The target is a phosphoribosyltransferase from Caldivirga.

Target sequence: MNLMVEFKYLSWDDVMDLTIKVSESIVRDNYRPNIVVGVARGGVVIAKIIEDILGIGNMTSIEVKLYKGINNRGEEAKIAQPLPVSVKGLRVLLVDDVSDTGTTLSTAYNYLKEQGAAEIKTATLMIKPWTRFKPDYYADEATAWIIFPWELGETIRELGNRFDAALGEARNNSIVSRIRNLVHNTPTNTK

Starting nanobody sequence: EVQLLESGGGEVQPGGSLRLSCAASGFIFDDHYFSWYRQAPGKQREWVSTIITDDFITYAESVKGRFTISRDNAKNTLYLQMSSLRAEDTAVYYCATYLRPSGLYSRRSAPPYWGQGTLVTVKP

Predicted starting complex, target first:
């Protein structure tokens, strides 16, 4: 009998709790960023929440795409959506949702240095134990597949008929079931 | 169609060694990264080691210096060389892979696929 992938669904309340923990760590460290940079797309959600909680009042985003290196020589990364504003001389908080391999954060960090940021500190909600880039602030560590509430539609499409088994009891959550019904009942070829 | 099959488990005395294998099929082995996990009876599954590329290998602190993860792309096989085994290493050991669409890594981790496991028993 094959064991199924271990999944962890996070509700919006769970996300807020983790984000508050990250924000508390930033305050304890006395770090006063004057801009938050979210890594699109999930990092932007977290960046907006932290920006609001800490009253920073200045936020932007970038997008990083990861590619497999030639002949299995590691991960490569490209800035797919660069900064729309200058960070020269600023204290940056760089935010993503998860540090998995660490390559996304490493690439974004180096990019922000190249763009003249005076100081950069990094935050995620979660890390994976194998990451090569531990952010300055993170709330928890997980090995399971994390399902964020902003990813339910994508997760339902990816898992197809495995979704119910993957979520177990969480599939009965009102928000989860309503989104699942919407995804399943939406014609895919009407437009 | 994705298959991961662990082997090499068994009984061993404290201080002994075992080599676990994970044979993979149903996907392009070289495009993915692999982990070993373990689960003792009644406990949560715990991460042991990950190989992302030949130059990107990490270990749990509890096994660092005692276990070595490796891969043989020609044989589509992942290995875990275990040495200096202790009673607390007794567990079912699982290999896992994170299948990702070719070319793009901008998303969160794809769901891992697991093998059926192989039992390692280190005698008290």
């Amino acid at each position: 009998m094959n064991l199924m992938v271990e999944f962890k669904y996070l509700s919006w309340d769970d996300v807020m709790d983790l984000t508050i923990k990250v924000s508390e760590s930033i305050v304890r460290d006395n770090y006063r960023p004057n801009i938050v940079v979210g890594v699109a797309r999930g990092g932007v959600v977290i960046a907006k929440i932290i920006e609001d909680i800490l009253g920073i009042g200045n936020m932007t985003s970038i997008e990083v795409k990861l590619y497999k290196g030639i002949n299995n020589r590691g991960e490569e990364a490209k800035i797919a959506q660069p900064l729309p504003v200058s960070v020269k001389g600023l204290r940056v908080l760089l935010v993503d949702d998860v540090s998995d391999t660490g390559t996304t954060l490493s690439t974004a960090y180096n990019y922000l240095k190249e763009q003249g940021a005076a100081e950069i500190k990094t935050a995620t909600l979660m890390i994976k134990p194998w990451t090569r880039f531990k952010p300055d602030y993170y709330a928890d560590e997980a090995t399971a597949w994390i399902i964020f509430p902003w990813e339910l539609g994508e997760t339902i499409r990816e898992l197809g008929n495995r979704f119910d088994a993957a979520l177990g009891e969480a599939r009965n959550n009102s928000i989860v079931s309503r989104i699942r019904n919407l995804v399943h009942n939406t014609p895919t070829n009407t437009k | 169609e994705v298959q991961l099959l662990e082997s090499g488990g068994g009984e061993v005395q404290p201080g002994g060694s075992l080599r676990l294998s994970c044979a993979a099929s149903g996907f392009i082995f070289d495009d993915h990264y692999f982990s070993w996990y373990r689960q003792a009876p009644g406990k949560q599954r715990e991460w042991v080691s990950t190989i992302i590329t030949d130059d990107f290998i990490t270990y749990a602190e509890s096994v660092k210096g005692r276990f070595t993860i490796s891969r043989d792309n020609a044989k589509n096989t992942l290995y875990l060389q275990m040495s200096s085994l202790r009673a607390e290493d007794t567990a079912v050991y699982y290999c896992a892979t994170y299948l990702r669409p070719s070319g793009l890594y901008s998303r969160r981790s794809a769901p891992p696929y697991w093998g059926q496991g192989t039992l390692v028993t280190v005698k008290p």

All structures are predicted, and each effect comes from comparing computed interfaces, not from measurement.

## Mutant 1: Tyr33 to Phe, Tyr105 to Glu

In the binder, numbered sequentially, Tyr33 of CDR1 hydrogen-bonds to target Asp100 and lies against Trp130, while Tyr105 of CDR3 pairs its backbone with target Leu66. Changing them to Phe and Glu gives a predicted gain, and both substitutions are kept. The binder shifts: Phe33 retains target Trp130, and Glu105 forms salt bridges with target Arg41 and Lys65. Charge pairing may outweigh the lost hydrogen bonds, although neither substitution is tested alone.

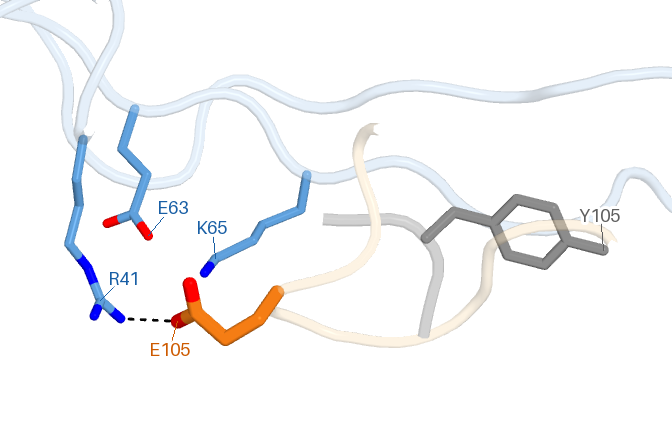
Tyr105 to Glu, with the old binder laid onto the new pose, the old side chain gray, the new one orange, and target Arg41, Glu63 and Lys65 blue. Throughout, dashed lines are the polar contacts of just the one model drawn; only those that persist from model to model count as bonds in the text.

## Mutant 2: Thr53 to His, Ile57 to Glu

In CDR2, Thr53 rests on the target loop from Asn72 to Gly74, and Ile57 grazes target Arg132. Predicted binding is essentially unchanged, so mutant 1 remains the best design so far. His53 hydrogen-bonds to target Glu75, perhaps offsetting a bond lost between binder Arg100 and target Asn72. Glu57 finds no lasting partner.

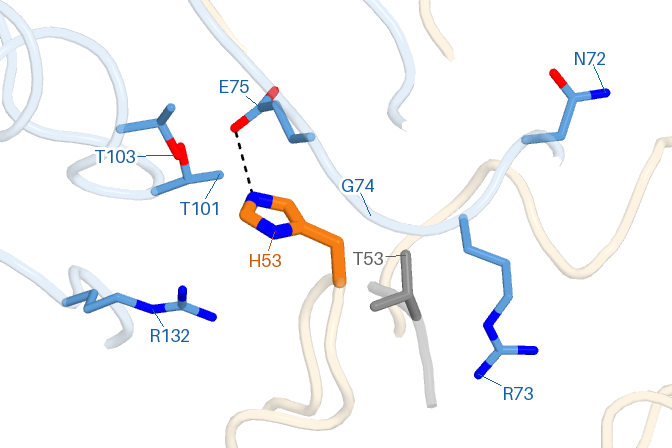
Thr53 to His beside target Asn72, Arg73, Gly74 and Glu75.

## Mutant 3: Ala110 to Gly

Ala110 in CDR3 has no consistent contact with the target. Removing its methyl group is predicted to strengthen binding, and the substitution is carried forward. Gly110 only brushes target Trp145, but binder Arg108 now meets target Asp100. Glycine's small size and backbone freedom may help the loop settle.

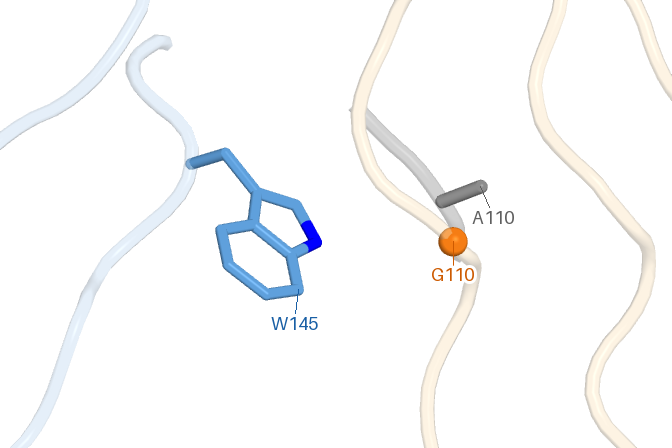
Ala110 to Gly next to target Trp145.

## Mutant 4: Leu104 to Lys, Ser109 to Asp

Within CDR3, Leu104 contacts target Glu63 and Lys65, and Ser109 hydrogen-bonds to target Asp100 and Trp145. The predicted loss is large, and the pair is dropped. No reliable pose emerges, so the new contacts are unknown. Repulsion between Asp109 and target Asp100 is one possible cause.

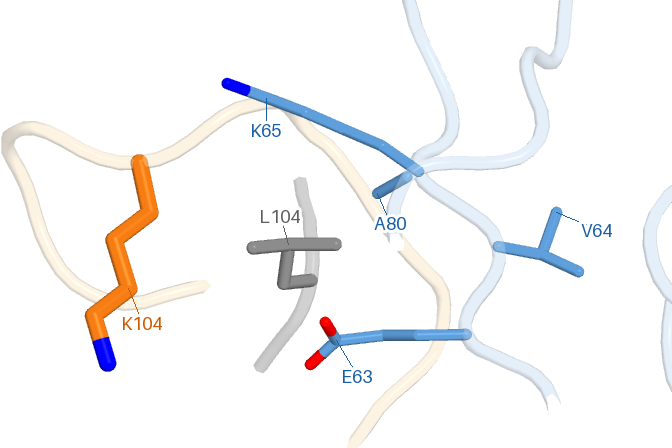
Leu104 to Lys, laid onto the earlier design's pose, with target Glu63, Val64 and Lys65.

## Mutant 5: Arg107 to Leu, Ser109 to Arg

Binder Arg107 forms a salt bridge with target Asp96 and a hydrogen bond to the Ala40 backbone, while binder Ser109 holds target Asp100 and Trp145. Predicted binding is much weaker with both replaced, and mutant 3 stands. In a shifted pose, Leu107 lies against target Leu66 and Thr104, and Arg109 hardly reaches the serine's partners. Losing two polar anchors probably explains the cost.

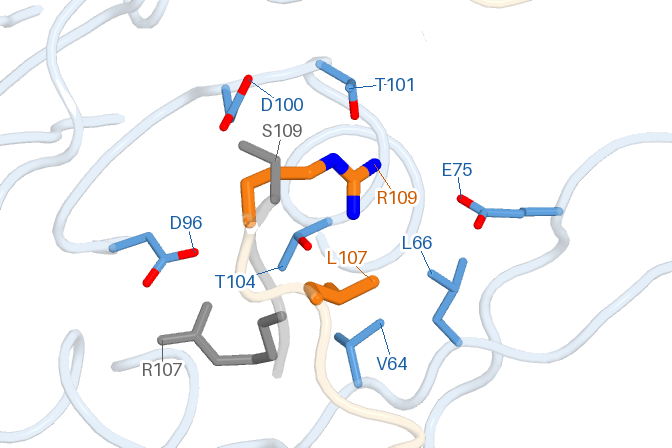
Arg107 to Leu and Ser109 to Arg among target Leu66, Asp96, Asp100 and Thr104.

## Mutant 6: Phe56 to Asn

Phe56 in CDR2 leans on target Thr101 and Arg132. Asparagine is predicted to be tolerated, but offers no advantage and is not kept. It makes only glancing contact with Arg132, which suggests that the ring's packing contributes little.

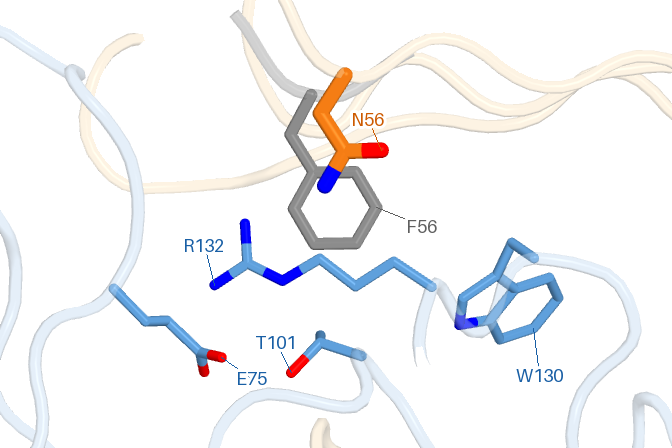
Phe56 to Asn near target Thr101 and Arg132.

## Mutant 7: Gly103 to Val, Gly110 to Tyr

Of these CDR3 glycines, Gly103 shares a backbone hydrogen bond with target Leu66, and Gly110 lightly touches target Trp145. The mutant is predicted to weaken binding and is set aside. Val103 meets target Tyr67, Tyr110 gains little contact, and binder Arg107 loses its bond to target Ala40. Bulk at 110 may unsettle the loop, consistent with the preference for glycine over alanine, but Val103 could also contribute.

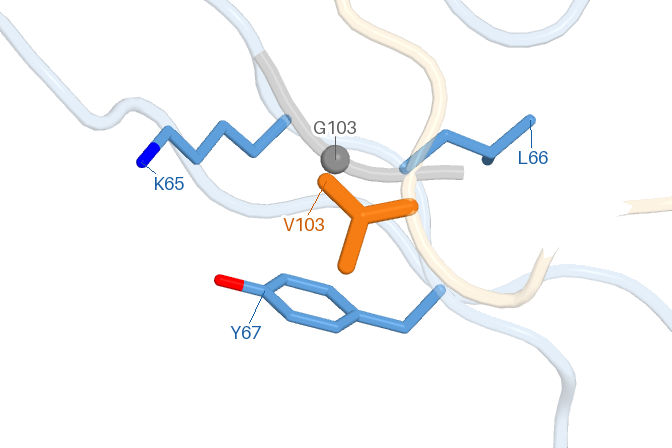
Gly103 to Val alongside target Lys65, Leu66 and Tyr67.

## Mutant 8: Glu105 to Gln, Pro112 to Lys

In the best design so far, Glu105 only skims target Arg41 and Glu154, while Pro112, later in CDR3, sits against target Trp145. A large predicted loss rules this pair out. The binder moves, Gln105 has no stable partner, and Lys112 gives up Trp145 for a faint contact with target Arg162. The loss of proline's rigidity and ring packing is a plausible factor.

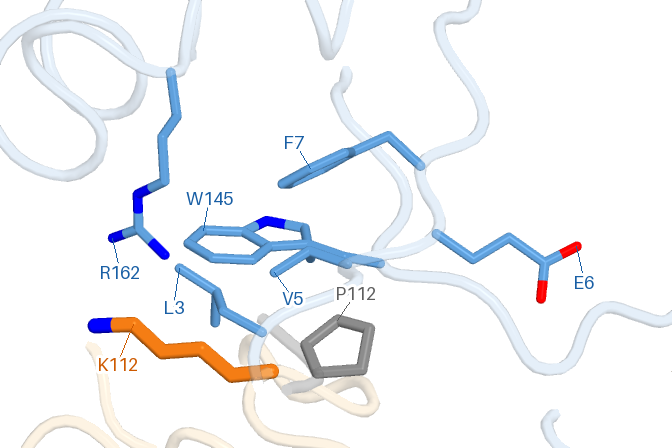
Pro112 to Lys with target Phe7, Trp145 and Arg162.

## Mutant 9: Arg100 to Phe, Gly103 to Arg

Arg100 in CDR3 contacts target Lys68 and bonds to the Gly74 backbone; binder Gly103 bonds to target Leu66. Together the substitutions are predicted to be advantageous, and this becomes the best design so far. Phe100 and binder Pro101 now rest on target Glu75, and binder Ser102 on target Leu66, whereas Arg103 makes no persistent contact. The benefit may come from repacking this stretch of loop, and cannot be assigned to either substitution.

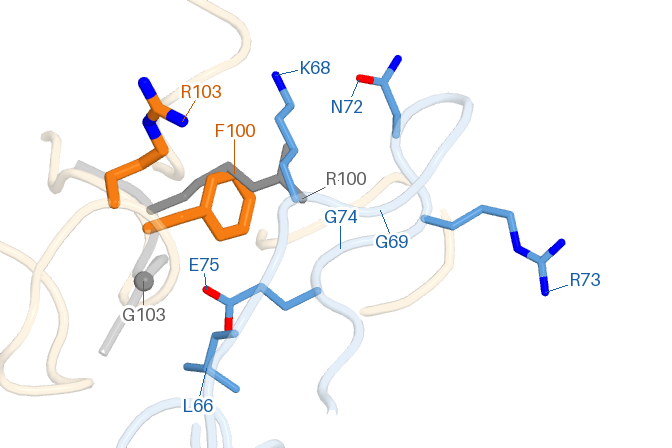
Arg100 to Phe and Gly103 to Arg near target Leu66, Lys68, Gly74 and Glu75.

## Mutant 10: Ser106 to Arg

Ser106 in CDR3 lies just within reach of target Glu151 and Glu154. Arginine leaves predicted binding about the same and is not adopted. It contacts target Trp145 and forms salt bridges with Glu154 and Glu158 on a target helix. The cost of desolvating these charges may cancel their attraction.

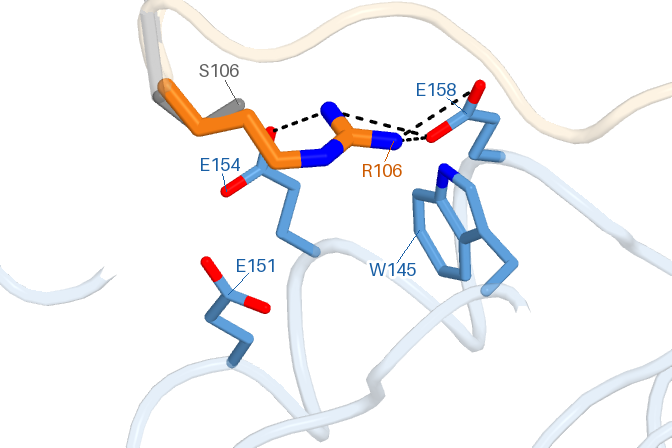
Ser106 to Arg with target Trp145, Glu151, Glu154 and Glu158.

## Mutant 11: Glu105 to Gly, Ser106 to Arg

Binder Glu105 now has a salt bridge with target Arg41, while binder Ser106 remains marginal. The pair is predicted to be neutral, leaving mutant 9 in place. Arg106 again pairs with target Glu154 and Glu158, and the Arg41 bridge disappears. Since Arg106 alone changes little, that bridge appears dispensable here.

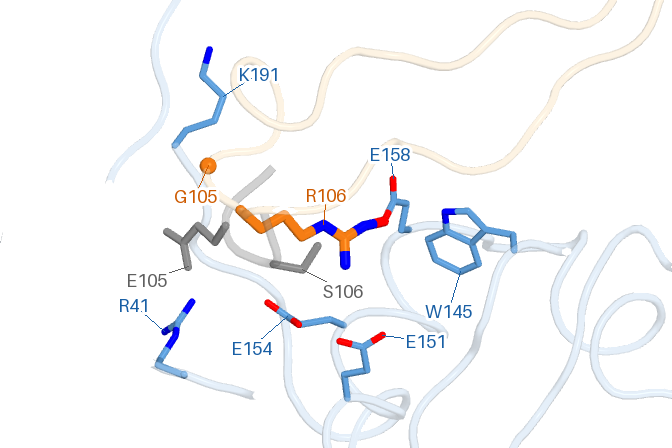
Glu105 to Gly and Ser106 to Arg with target Arg41, Glu154 and Glu158.

## Mutant 12: Thr50 to Leu, Thr53 to Trp

In CDR2, Thr50 touches target Trp130 and Thr53 touches target Arg73. Enlarging both is predicted to be highly damaging, and neither change is kept. Leu50 stays on Trp130 and Trp53 reaches target Lys68, Gly74 and Glu75, but the pose changes and binder Pro101 and Ser102 lose contacts. The added bulk may push CDR3 out of position.

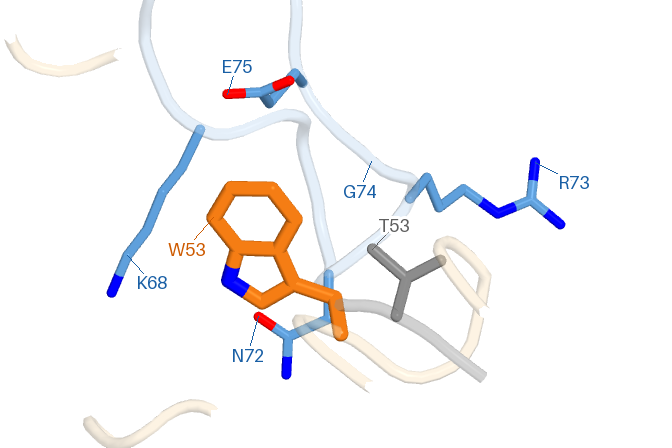
Thr53 to Trp beside target Lys68, Arg73, Gly74 and Glu75.

## Mutant 13: Ile52 to Leu, Arg108 to Leu

Ile52 in CDR2 contacts target Thr101 and Trp130. Arg108 in CDR3 lies against target Val98, Trp145 and Phe148, bonds to the Ile146 backbone and pairs with Glu151. Predicted binding hardly changes, and the mutant is not retained. Leu52 keeps target Thr101, while Leu108 disengages. The shifted pose adds packing by binder Asp31, Phe33 and Trp47, but the contacts do not clearly explain this tolerance.

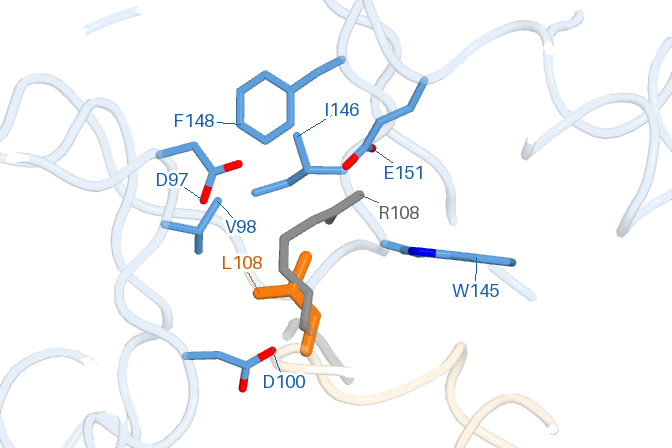
Arg108 to Leu among target Val98, Trp145, Ile146, Phe148 and Glu151.

## Mutant 14: Ser102 to Leu, Pro112 to Ala

Binder Ser102 hydrogen-bonds to target Glu75 and touches Leu66 and Tyr67; binder Pro112 rests on target Trp145 and bonds through its backbone to Arg162. The substitutions bring a large predicted loss and are discarded. As the binder shifts, Leu102 loses steady contact and Ala112 merely grazes target Met4. Losing the serine's hydrogen bonds and the proline's packing probably loosens CDR3 at two points.

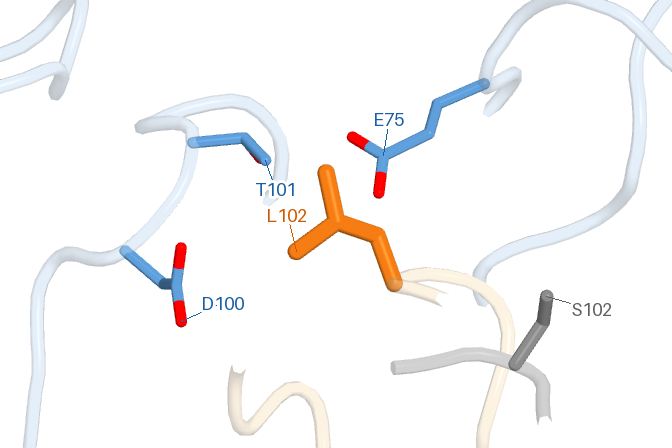
Ser102 to Leu, with the old binder laid onto the new pose, near target Glu75, Asp100 and Thr101.

## Mutant 15: Arg107 to Lys, Pro111 to Met

Binder Arg107 pairs with target Asp96 and bonds to the Val39 and Ala40 backbone. Binder Pro111 nestles among target Phe7, Trp145, Glu158 and Leu159. Predicted binding is far weaker, so both original residues stay. In an altered pose, Lys107 keeps the salt bridge without the backbone bonds, and Met111 retains only target Phe7. Charge alone may not replace arginine's branched hydrogen-bonding group, though the lost packing could matter as much.

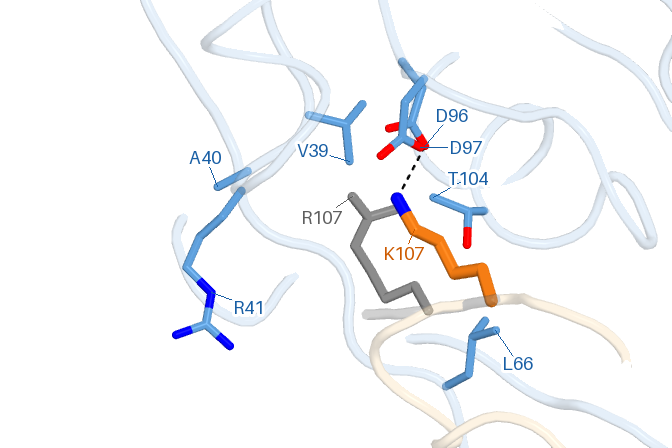
Arg107 to Lys with target Val39, Ala40, Leu66, Asp96 and Thr104.

## Mutant 16: Thr50 to Leu, Pro111 to Leu

Binder Thr50 adjoins target Trp130, and binder Pro111 occupies the patch around target Phe7 and Trp145. This mutant is predicted to weaken binding sharply and is rejected. Both leucines keep the old partners, yet binder Phe33 loses target Trp130, and binder Pro101 loses target Glu75 and Thr101. Larger side chains at either site may keep the rest of the interface from closing.

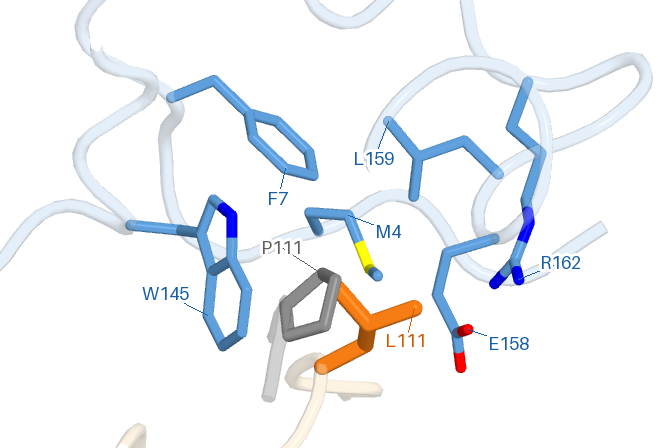
Pro111 to Leu among target Phe7, Trp145, Glu158 and Leu159.

## Mutant 17: Ser109 to Phe, Pro112 to Gln

Binder Ser109 hydrogen-bonds to target Asp100 and Trp145, and binder Pro112 engages target Trp145 and Arg162. The outcome is a large predicted loss, and neither substitution is kept. The pose moves, leaving Phe109 against target Asp100 without hydrogen bonds and Gln112 with only fleeting contacts. Binder Arg107 also loses target Val39, suggesting that the disturbance spreads along CDR3.

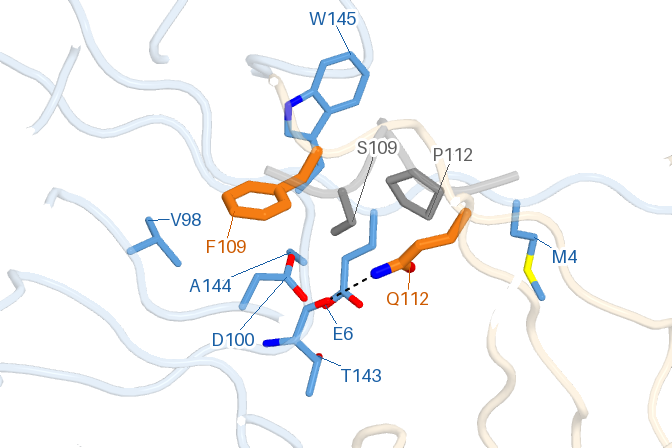
Ser109 to Phe and Pro112 to Gln with target Met4, Glu6, Asp100 and Trp145.

## Final design

The best design overall is mutant 9, with much stronger predicted binding than the start. It carries Tyr33 to Phe, Arg100 to Phe, Gly103 to Arg, Tyr105 to Glu and Ala110 to Gly.

Final sequence: EVQLLESGGGEVQPGGSLRLSCAASGFIFDDHFFSWYRQAPGKQREWVSTIITDDFITYAESVKGRFTISRDNAKNTLYLQMSSLRAEDTAVYYCATYLFPSRLESRRSGPPYWGQGTLVTVKP

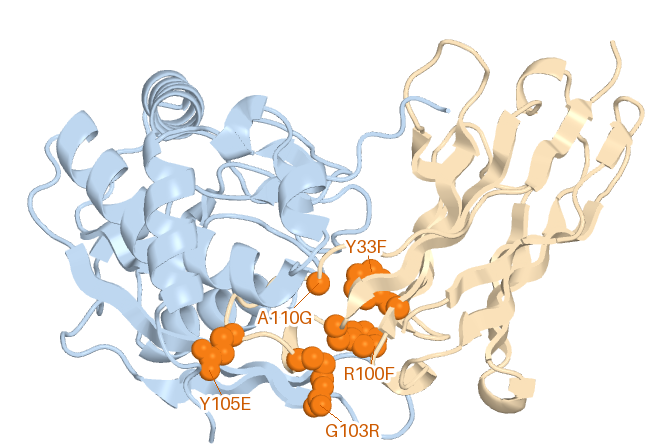
The final complex, with the target pale blue, the binder pale orange and side chains that differ from the start as orange spheres.

## What the predictions favor

CDR3 carries much of the modelled interface. The predictions favor arginine at binder position 107 for target Asp96 and the nearby backbone, and small hydrogen-bonding serines at 102 and 109 for target Glu75 and Asp100. They also favor glycine at 110 and compact prolines at 111 and 112 around target Trp145. Only the glycine preference is isolated; the others rest on paired substitutions, as do the benefits of binder Phe33 with Glu105 and Phe100 with Arg103.

A second patch surrounds target Trp130 with binder Phe33, Trp47, Thr50, Ile52, Thr58 and Tyr98, a mix of aromatic and compact side chains. Binder positions 52, 56, 57, 106 and 108 tolerate the replacements tried, and extra salt bridges to the target's acidic helix bring no predicted gain. The changes to avoid are added bulk at binder positions 50 and 109 to 112, and loss of the hydrogen bonds made by Ser102, Arg107 and Ser109.